# A nanobody against a DUF6915 domain-containing protein

The starting design is a 113-residue nanobody (VHH) that sits across a helix, loop and strand of a DUF6915 domain-containing protein from Bacteroidota. No measurement supports the structures or outcomes described here; all are computed predictions.

Target sequence: MSAPHIHAISSAKKYGGVMDDYMEIHAKMDCSKGYFPDNRHRVLTHTMFWIQEVMLPIFGHVMTNSDGKIVSVKDICEQHILEDYRQKFIPTPQDFIQEMEFKDWMQNGRSVPESCKKLYKAKRDFSQSNID

Starting nanobody: QVQLVESGGGLVQPGRSLRLSCAASGYTLSNYATAWYRQAPGKQRELVASINAFGRLYYADSVKGRFTISRDNGKNTVYLQMNSLKPEDTAVYYCNVGANKYWGQGTQVTVSS

Co-folded model of the target and the binder:
């Protein structure tokens, strides 16, 4: 896994400018990292869905680097993902979902995840303990 | 529910200035890229300037040095200051938010003697 600054250095080598030109983009591509203990956080940020629905709306289609060159934001984001997969591919959401076991709670709440059963009970107990 | 309202267009002489405004409701402009596009009759819509969520700016070569994009977060409004206007700047100017997700109705800018 590359830290955002390593991707930003790579962008500067590929597109010109300096790494600071690209840091915000790469930090946002990796913003999911704190939510998982490993690189499966990339299910959230490392497909074209994240690029199209989150990155482009925030950053626009193009940016101007400090050399005055115009760079495609989509290209920067795709290269980030390629670098994280040894330049071999960009995964699809389907690639991730096919590895995930489907559970009834995922179907409009037909059941309750085990973690939420405990949270629901703890929430009731917490309300009672505020009297303590 | 999202609305973008452009204003500030008009007829001006070459060399003069105009300031366009794009006021937004239904969302917060500082969370998204906002861009000004323009379209002259018979021509394709072109990107003129943009400001992204982090405040970084882009200008097309044809307007660089003459136009300035800015954002007022308190008024939820993006501006385009257009100085040293030329006849070739004549177009309908459109506000765009979120990389083509939302568009205003446009405001006409006409530069002629």
């Amino acid at each position: 896994m590359s830290a955002p600054h390593i991707h930003a250095i790579s962008s500067a080598k590929k597109y010109g400018g300096v790494m600071d030109d690209y840091m915000e983009i790469h930090a946002k591509m990796d913003c999911s990292k704190g939510y998982f203990p490993d690189n499966r956080h990339r299910v959230l940020t490392h497909t074209m869905f994240w690029i199209q629905e989150v990155m482009l709306p925030i950053f626009g289609h193009v940016m101007t680097n400090s050399d005055g060159k115009i760079v495609s934001v989509k290209d920067i984001c795709e290269q980030h993902i390629l670098e994280d997969y040894r330049q071999k591919f960009i995964p699809t959401p389907q690639d991730f979902i096919q590895e995930m076991e489907f559970k009834d709670w995922m179907q409009n709440g037909r059941s309750v995840p085990e973690s939420c059963k405990k949270l629901y009970k703890a929430k009731r107990d917490f309300s009672q303990s505020n009297i303590d | 529910q999202v609305q973008l309202v452009e204003s500030g267009g008009g007829l001006v002489q070459p060399g003069r200035s105009l300031r366009l405004s794009c006021a937004a409701s239904g969302y917060t402009l500082s969370n998204y890229a906002t861009a000004w596009y323009r379209q002259a009759p018979g021509k394709q819509r072109e990107l003129v300037a943009s400001i992204n969520a982090f405040g970084r700016l882009y200008y097309a070569d044809s307007v660089k040095g003459r136009f300035t994009i800015s954002r007022d977060n308190g008024k939820n409004t993006v501006y385009l200051q257009m100085n040293s206007l030329k006849p070739e700047d004549t177009a309908v100017y459109y506000c765009n938010v979120g990389a083509n997700k939302y568009w205003g109705q446009g405001t006409q800018v006409t530069v002629s003697s």

Residues are numbered sequentially along each chain, without an antibody numbering scheme.

The nanobody grips the end of a target helix through its backbone: A33 in CDR1 hydrogen-bonds to the main chain of target P57 and I58, and A53 in CDR2 to that of I58. Around these bonds, binder Y32 rests on target P57, N52 on F59, and F54 on E24, I58 and F59. Further along CDR2, R56 forms salt bridges with target D21 and E24, while Y58 lies against target V62 and I70.

In CDR3, binder A99 touches target L56 and H61, N100 hydrogen-bonds to H61, and K101 pairs with E53. Each mutant below carries one change to the nanobody and is compared with the parent sequence, the best design up to that point.

## CDR2 against the target strands

Y58V gives a large predicted gain. The tyrosine touches target V62 and I70; valine keeps both and adds M63. A compact, branched side chain probably nests against these nonpolar strand residues better than a long aromatic ring does. The gain comes despite the loss of two hydrogen bonds, from binder A33 to target I58 and from binder R56 to the backbone of target D20. The parent sequence now carries V58.

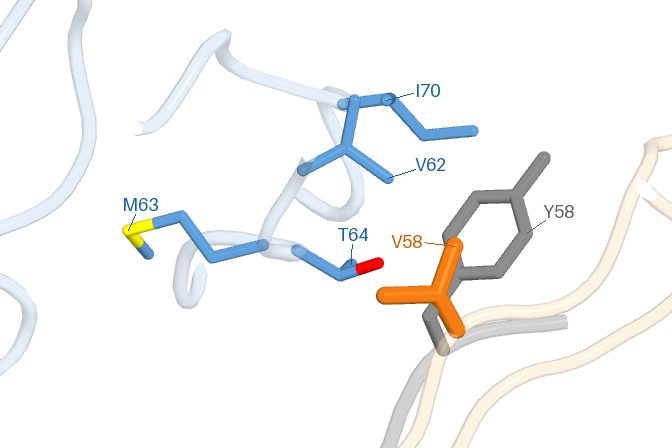
Y58V beside target V62, M63, T64 and I70, with the old side chain in gray, the new one in orange and target residues in blue. Here and below, any dashes link polar atoms that lie close in one sampled model; the text counts only contacts that most of the models share.

## The helix end and the neighboring acidic patch

G98E, in CDR3, scores below the parent sequence. Glycine only grazes target P57, whereas glutamate lies against it. The added contact places a charged group beside a nonpolar ring that cannot compensate it, which may be the cost. Glycine stays.

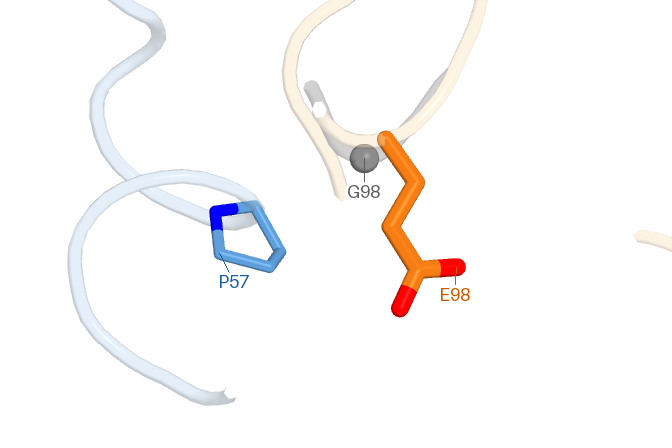
G98E next to target P57.

R56W comes out ahead in the prediction. In the parent sequence, this CDR2 arginine makes a salt bridge with target E24. Tryptophan gives that up and spreads over target E24, I25, F59 and M63, while binder N52 gains a hydrogen bond to the backbone of F59. Although the patch has acidic residues, covering the hydrophobic surface beside them appears to be worth more than pairing a charge. W56 joins V58 in the parent sequence.

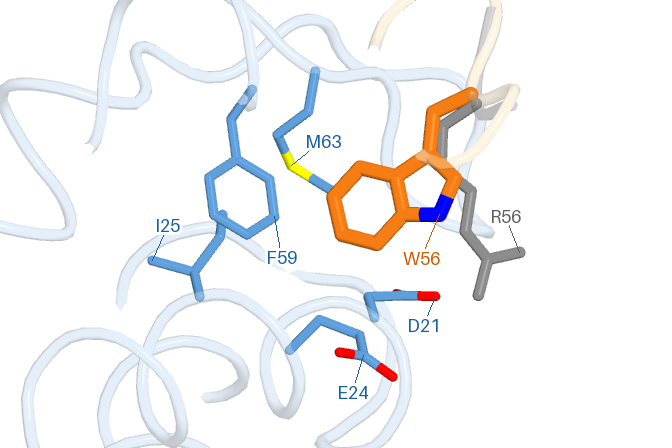
R56W among target D21, E24, I25, F59 and M63.

G98A leaves the prediction essentially unchanged. The new methyl group turns a glancing approach to target P57 into a contact, while binder N100 stops packing against target H61. There seems to be room for a small side chain, but no net reward, and the change is not kept.

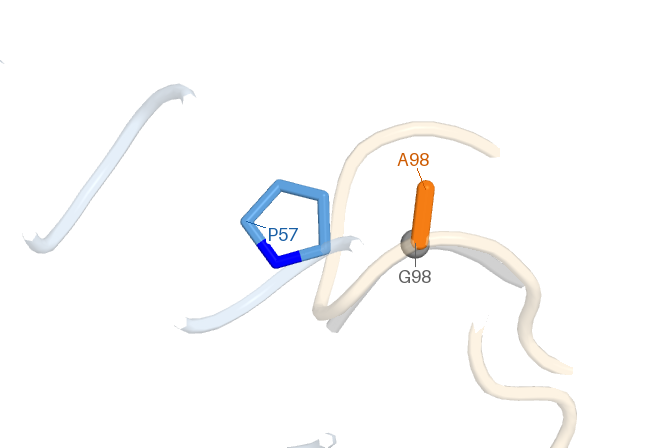
G98A next to target P57.

With A33L, the predicted loss is large. Alanine in this CDR1 position makes a main-chain hydrogen bond with target P57, but the leucine mutant yields no reliable model of the complex, so its contacts cannot be described. Backbone pairing requires the chains to approach closely, and a bulky side chain plausibly prevents that. Alanine remains.

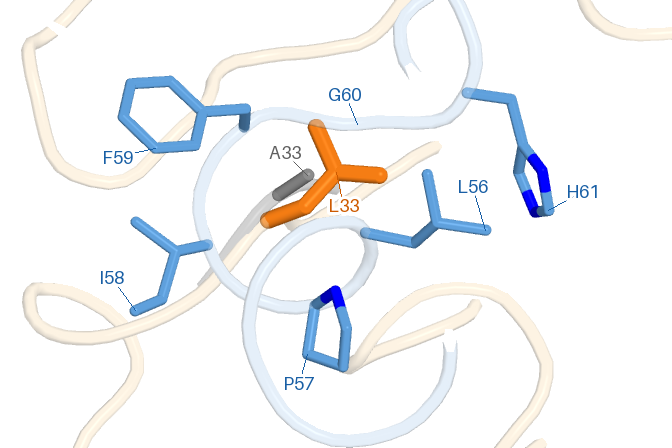
A33L with target L56, P57, I58, F59, G60 and H61.

## The rim of CDR2 and the contacts of CDR3

L57S falls behind the parent sequence in the prediction. Both leucine and serine only brush target T64. Binder N100 loses its packing on target H61, but that also happens in G98A without a net penalty, so the contacts do not explain the result. Leucine is retained.

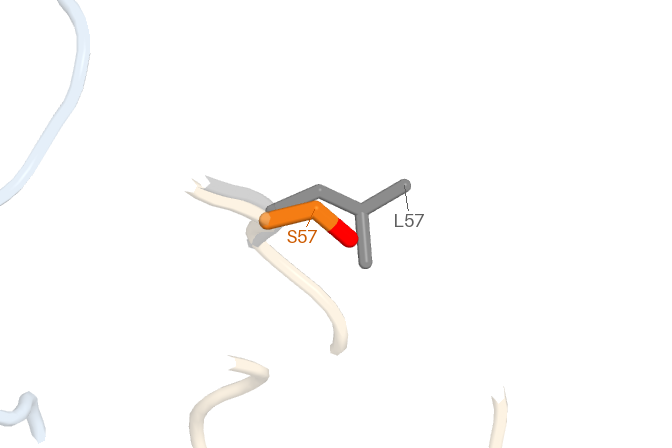
L57S, with no target residue close enough to be drawn.

K101R scores about level with the parent sequence. Lysine forms a salt bridge with target E53 and leans on P57. Arginine does both and adds a hydrogen bond to the E53 backbone, while binder N100 again loses its packing on target H61. Either positive side chain seems to satisfy the glutamate, and lysine stays.

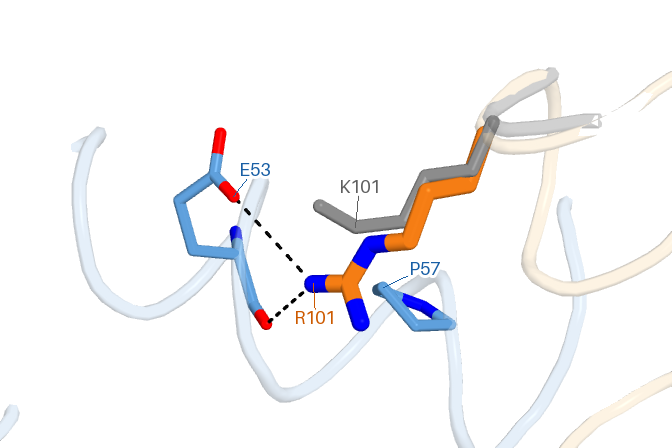
K101R with target E53 and P57.

N100V brings a predicted loss. Asparagine both hydrogen-bonds to target H61 and packs against it. Valine has no polar side-chain atoms to offer the imidazole ring and hardly reaches it. The position appears to need a hydrogen-bonding partner for the histidine, and the change is discarded.

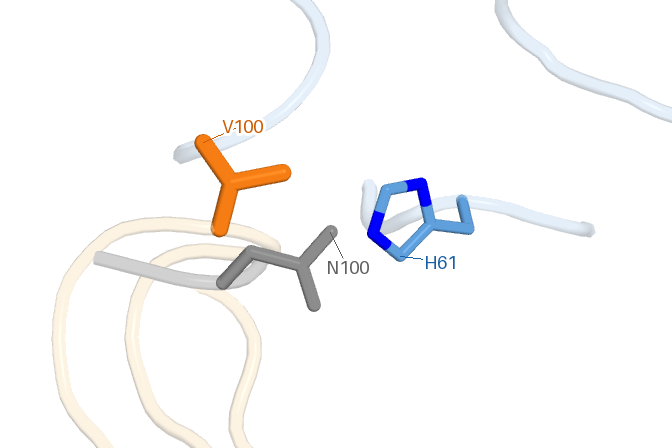
N100V beside target H61.

For G98S, the prediction shows neither gain nor loss. Serine makes contact with target P57 where glycine scarcely does. As with alanine, a small side chain seems to be accommodated without benefit, so the parent sequence keeps glycine.

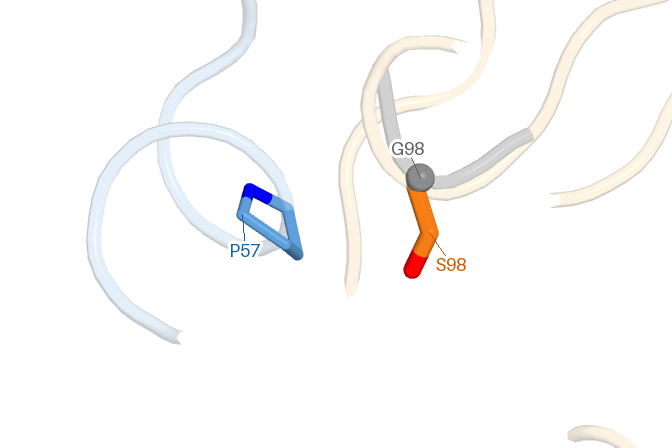
G98S next to target P57.

## The close-packed center and its CDR2 flank

A33D scores below the parent sequence. Aspartate preserves alanine's backbone hydrogen bond to target P57 and adds contacts with F59 and G60. Those contacts, however, bring a carboxylate into a close-fitting spot with no positive partner among them, where shedding water is probably costly. Together with A33L, this suggests a need for a small, uncharged residue, and alanine stays.

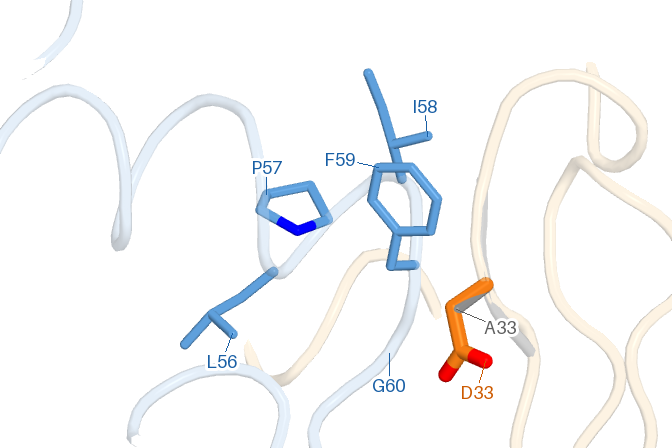
A33D with target L56, P57, I58, F59 and G60.

V58L comes out far behind in the prediction. Valine touches target V62, M63 and I70, but leucine touches only the first two. Since tyrosine, leucine and valine can all pack on nonpolar surfaces, shape is the likely distinction: only valine, which branches right next to the backbone, meets all three target residues. It remains in place.

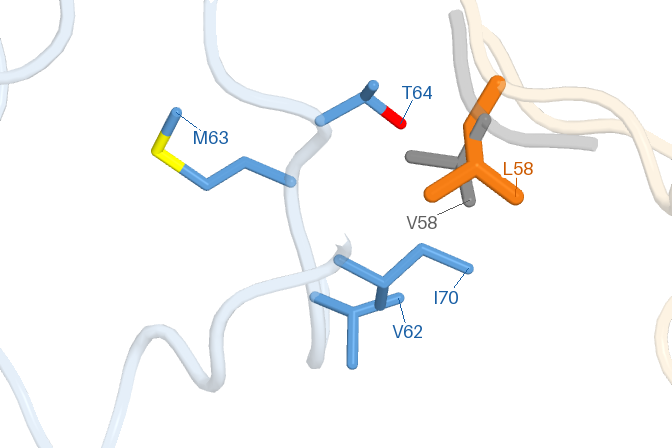
V58L against target V62, M63, T64 and I70.

N52Q produces a large predicted loss. Asparagine lies on target F59 and hydrogen-bonds to its backbone; with glutamine, the complex cannot be modelled with confidence. The amide is the same but sits one methylene further out, which may both misplace the hydrogen bond and crowd the interface. Asparagine is kept.

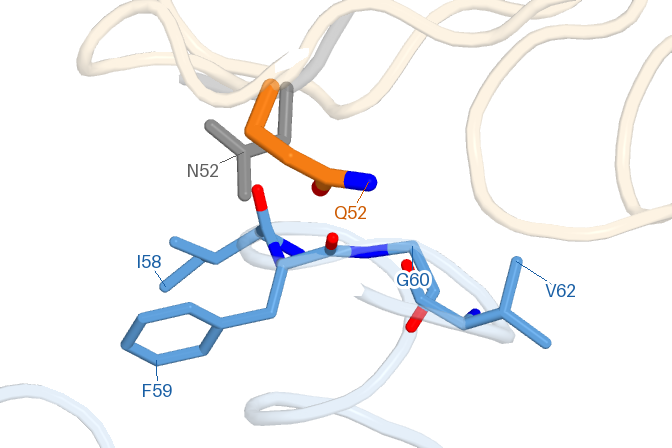
N52Q, with the mutant laid onto the pose of the parent sequence, near target I58, F59, G60 and V62.

L57A also scores below the parent sequence. Alanine, like leucine, has only a marginal contact with target T64, so the interface again offers no explanation. Both smaller replacements do worse, which hints that leucine supports the shape of CDR2 itself. It stays.

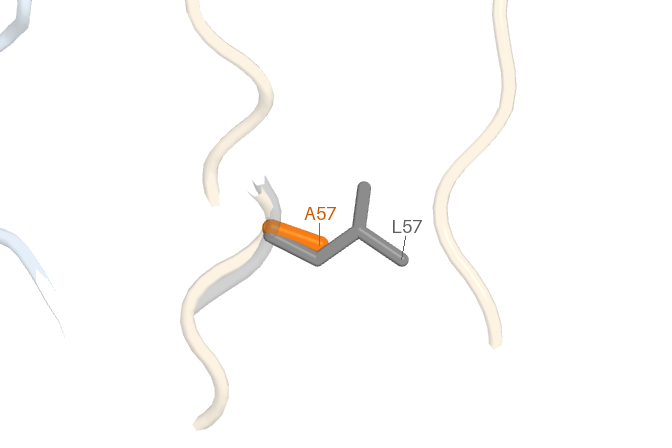
L57A, with no target residue near enough to be shown.

F54T scores far below the parent sequence. The phenylalanine ring spans target E24, I58 and F59, whereas threonine retains only E24. The lost contacts are the two hydrophobic ones, suggesting that coverage of I58 and F59 is a major part of the predicted binding. The change is rejected.

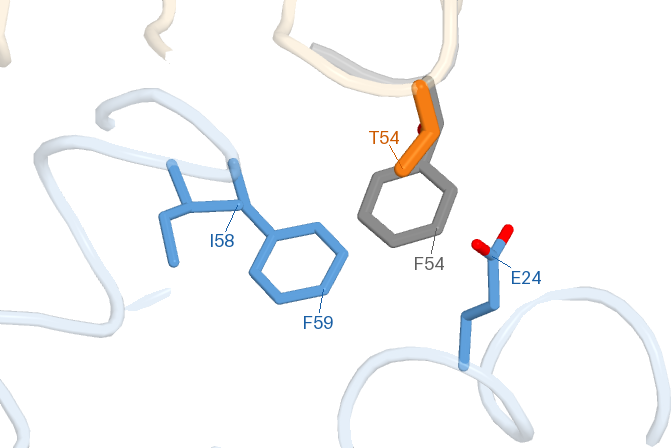
F54T with target E24, I58 and F59.

## CDR3 around the target histidine

G98V comes out behind in the prediction. Where glycine just skims target P57, valine presses on L56, P57 and H61. Its binder neighbors adjust: A99 trades its contact with H61 for one with P57, and N100 no longer packs on H61. The added bulk seems to disturb the seating of the loop. This fits the other mutants here, since alanine and serine are tolerated and the larger glutamate is not. Glycine is retained.

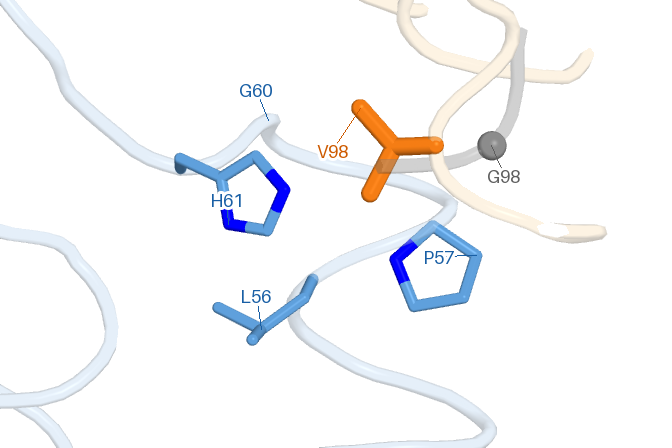
G98V among target L56, P57, G60 and H61.

N100D yields a predicted gain. Aspartate keeps both the hydrogen bond and the packing that asparagine makes with target H61, so the contacts alone do not account for the difference. A carboxylate of nearly the same shape may be a stronger hydrogen-bond acceptor, especially if the histidine carries some positive charge. That reading also fits the loss with valine. D100 enters the parent sequence.

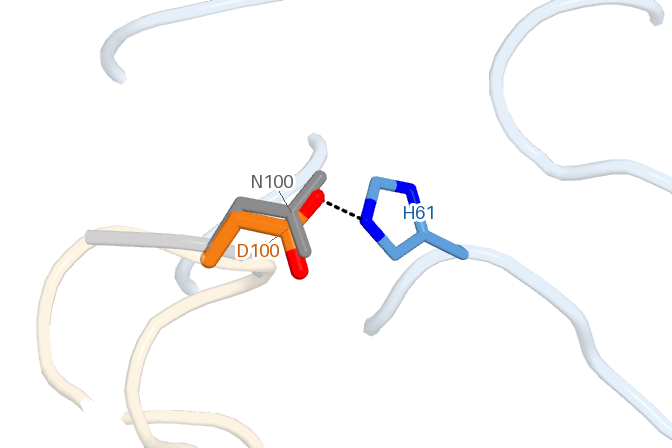
N100D beside target H61.

## The assembled interface

The best design combines Y58V, R56W and N100D. It scores far above the starting nanobody, and its interface is predicted with confidence.

Final nanobody: QVQLVESGGGLVQPGRSLRLSCAASGYTLSNYATAWYRQAPGKQRELVASINAFGWLVYADSVKGRFTISRDNGKNTVYLQMNSLKPEDTAVYYCNVGADKYWGQGTQVTVSS

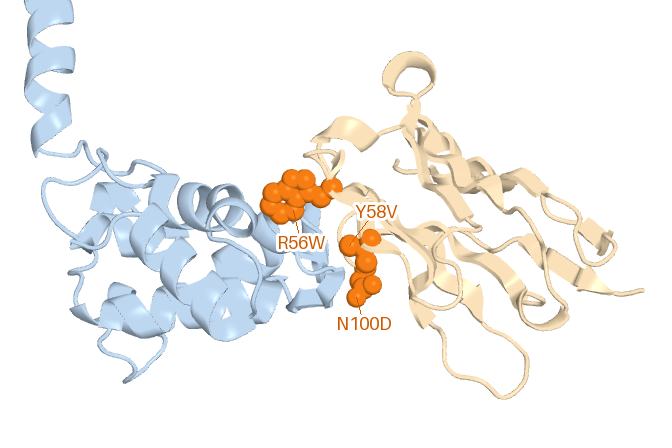
The whole final complex, with the target in pale blue, the binder in pale orange and the side chains that differ from the start as orange spheres.

The predictions favor a binder that meets the helix end at target P57 and I58 backbone to backbone, through positions 33 and 53, and surrounds it with well-fitted side chains. Position 33 does best small and uncharged, and position 52 with the short amide of asparagine, which reaches the backbone of target F59. CDR2 supplies most of the hydrophobic contact: phenylalanine at 54 over target I58 and F59, tryptophan at 56 over I25, F59 and M63, and valine at 58 against V62, M63 and I70.

In CDR3, the predictions favor polar partners: aspartate at 100 for target H61, and lysine or arginine at 101 for target E53. They disfavor bulk or negative charge at 33 and 98, a longer side chain at 52 or 58, loss of the ring at 54, a nonpolar residue at 100, and shortening of L57, even though it hardly meets the target. On this surface, added contacts are predicted to help only when the side chain's size and chemistry suit the site.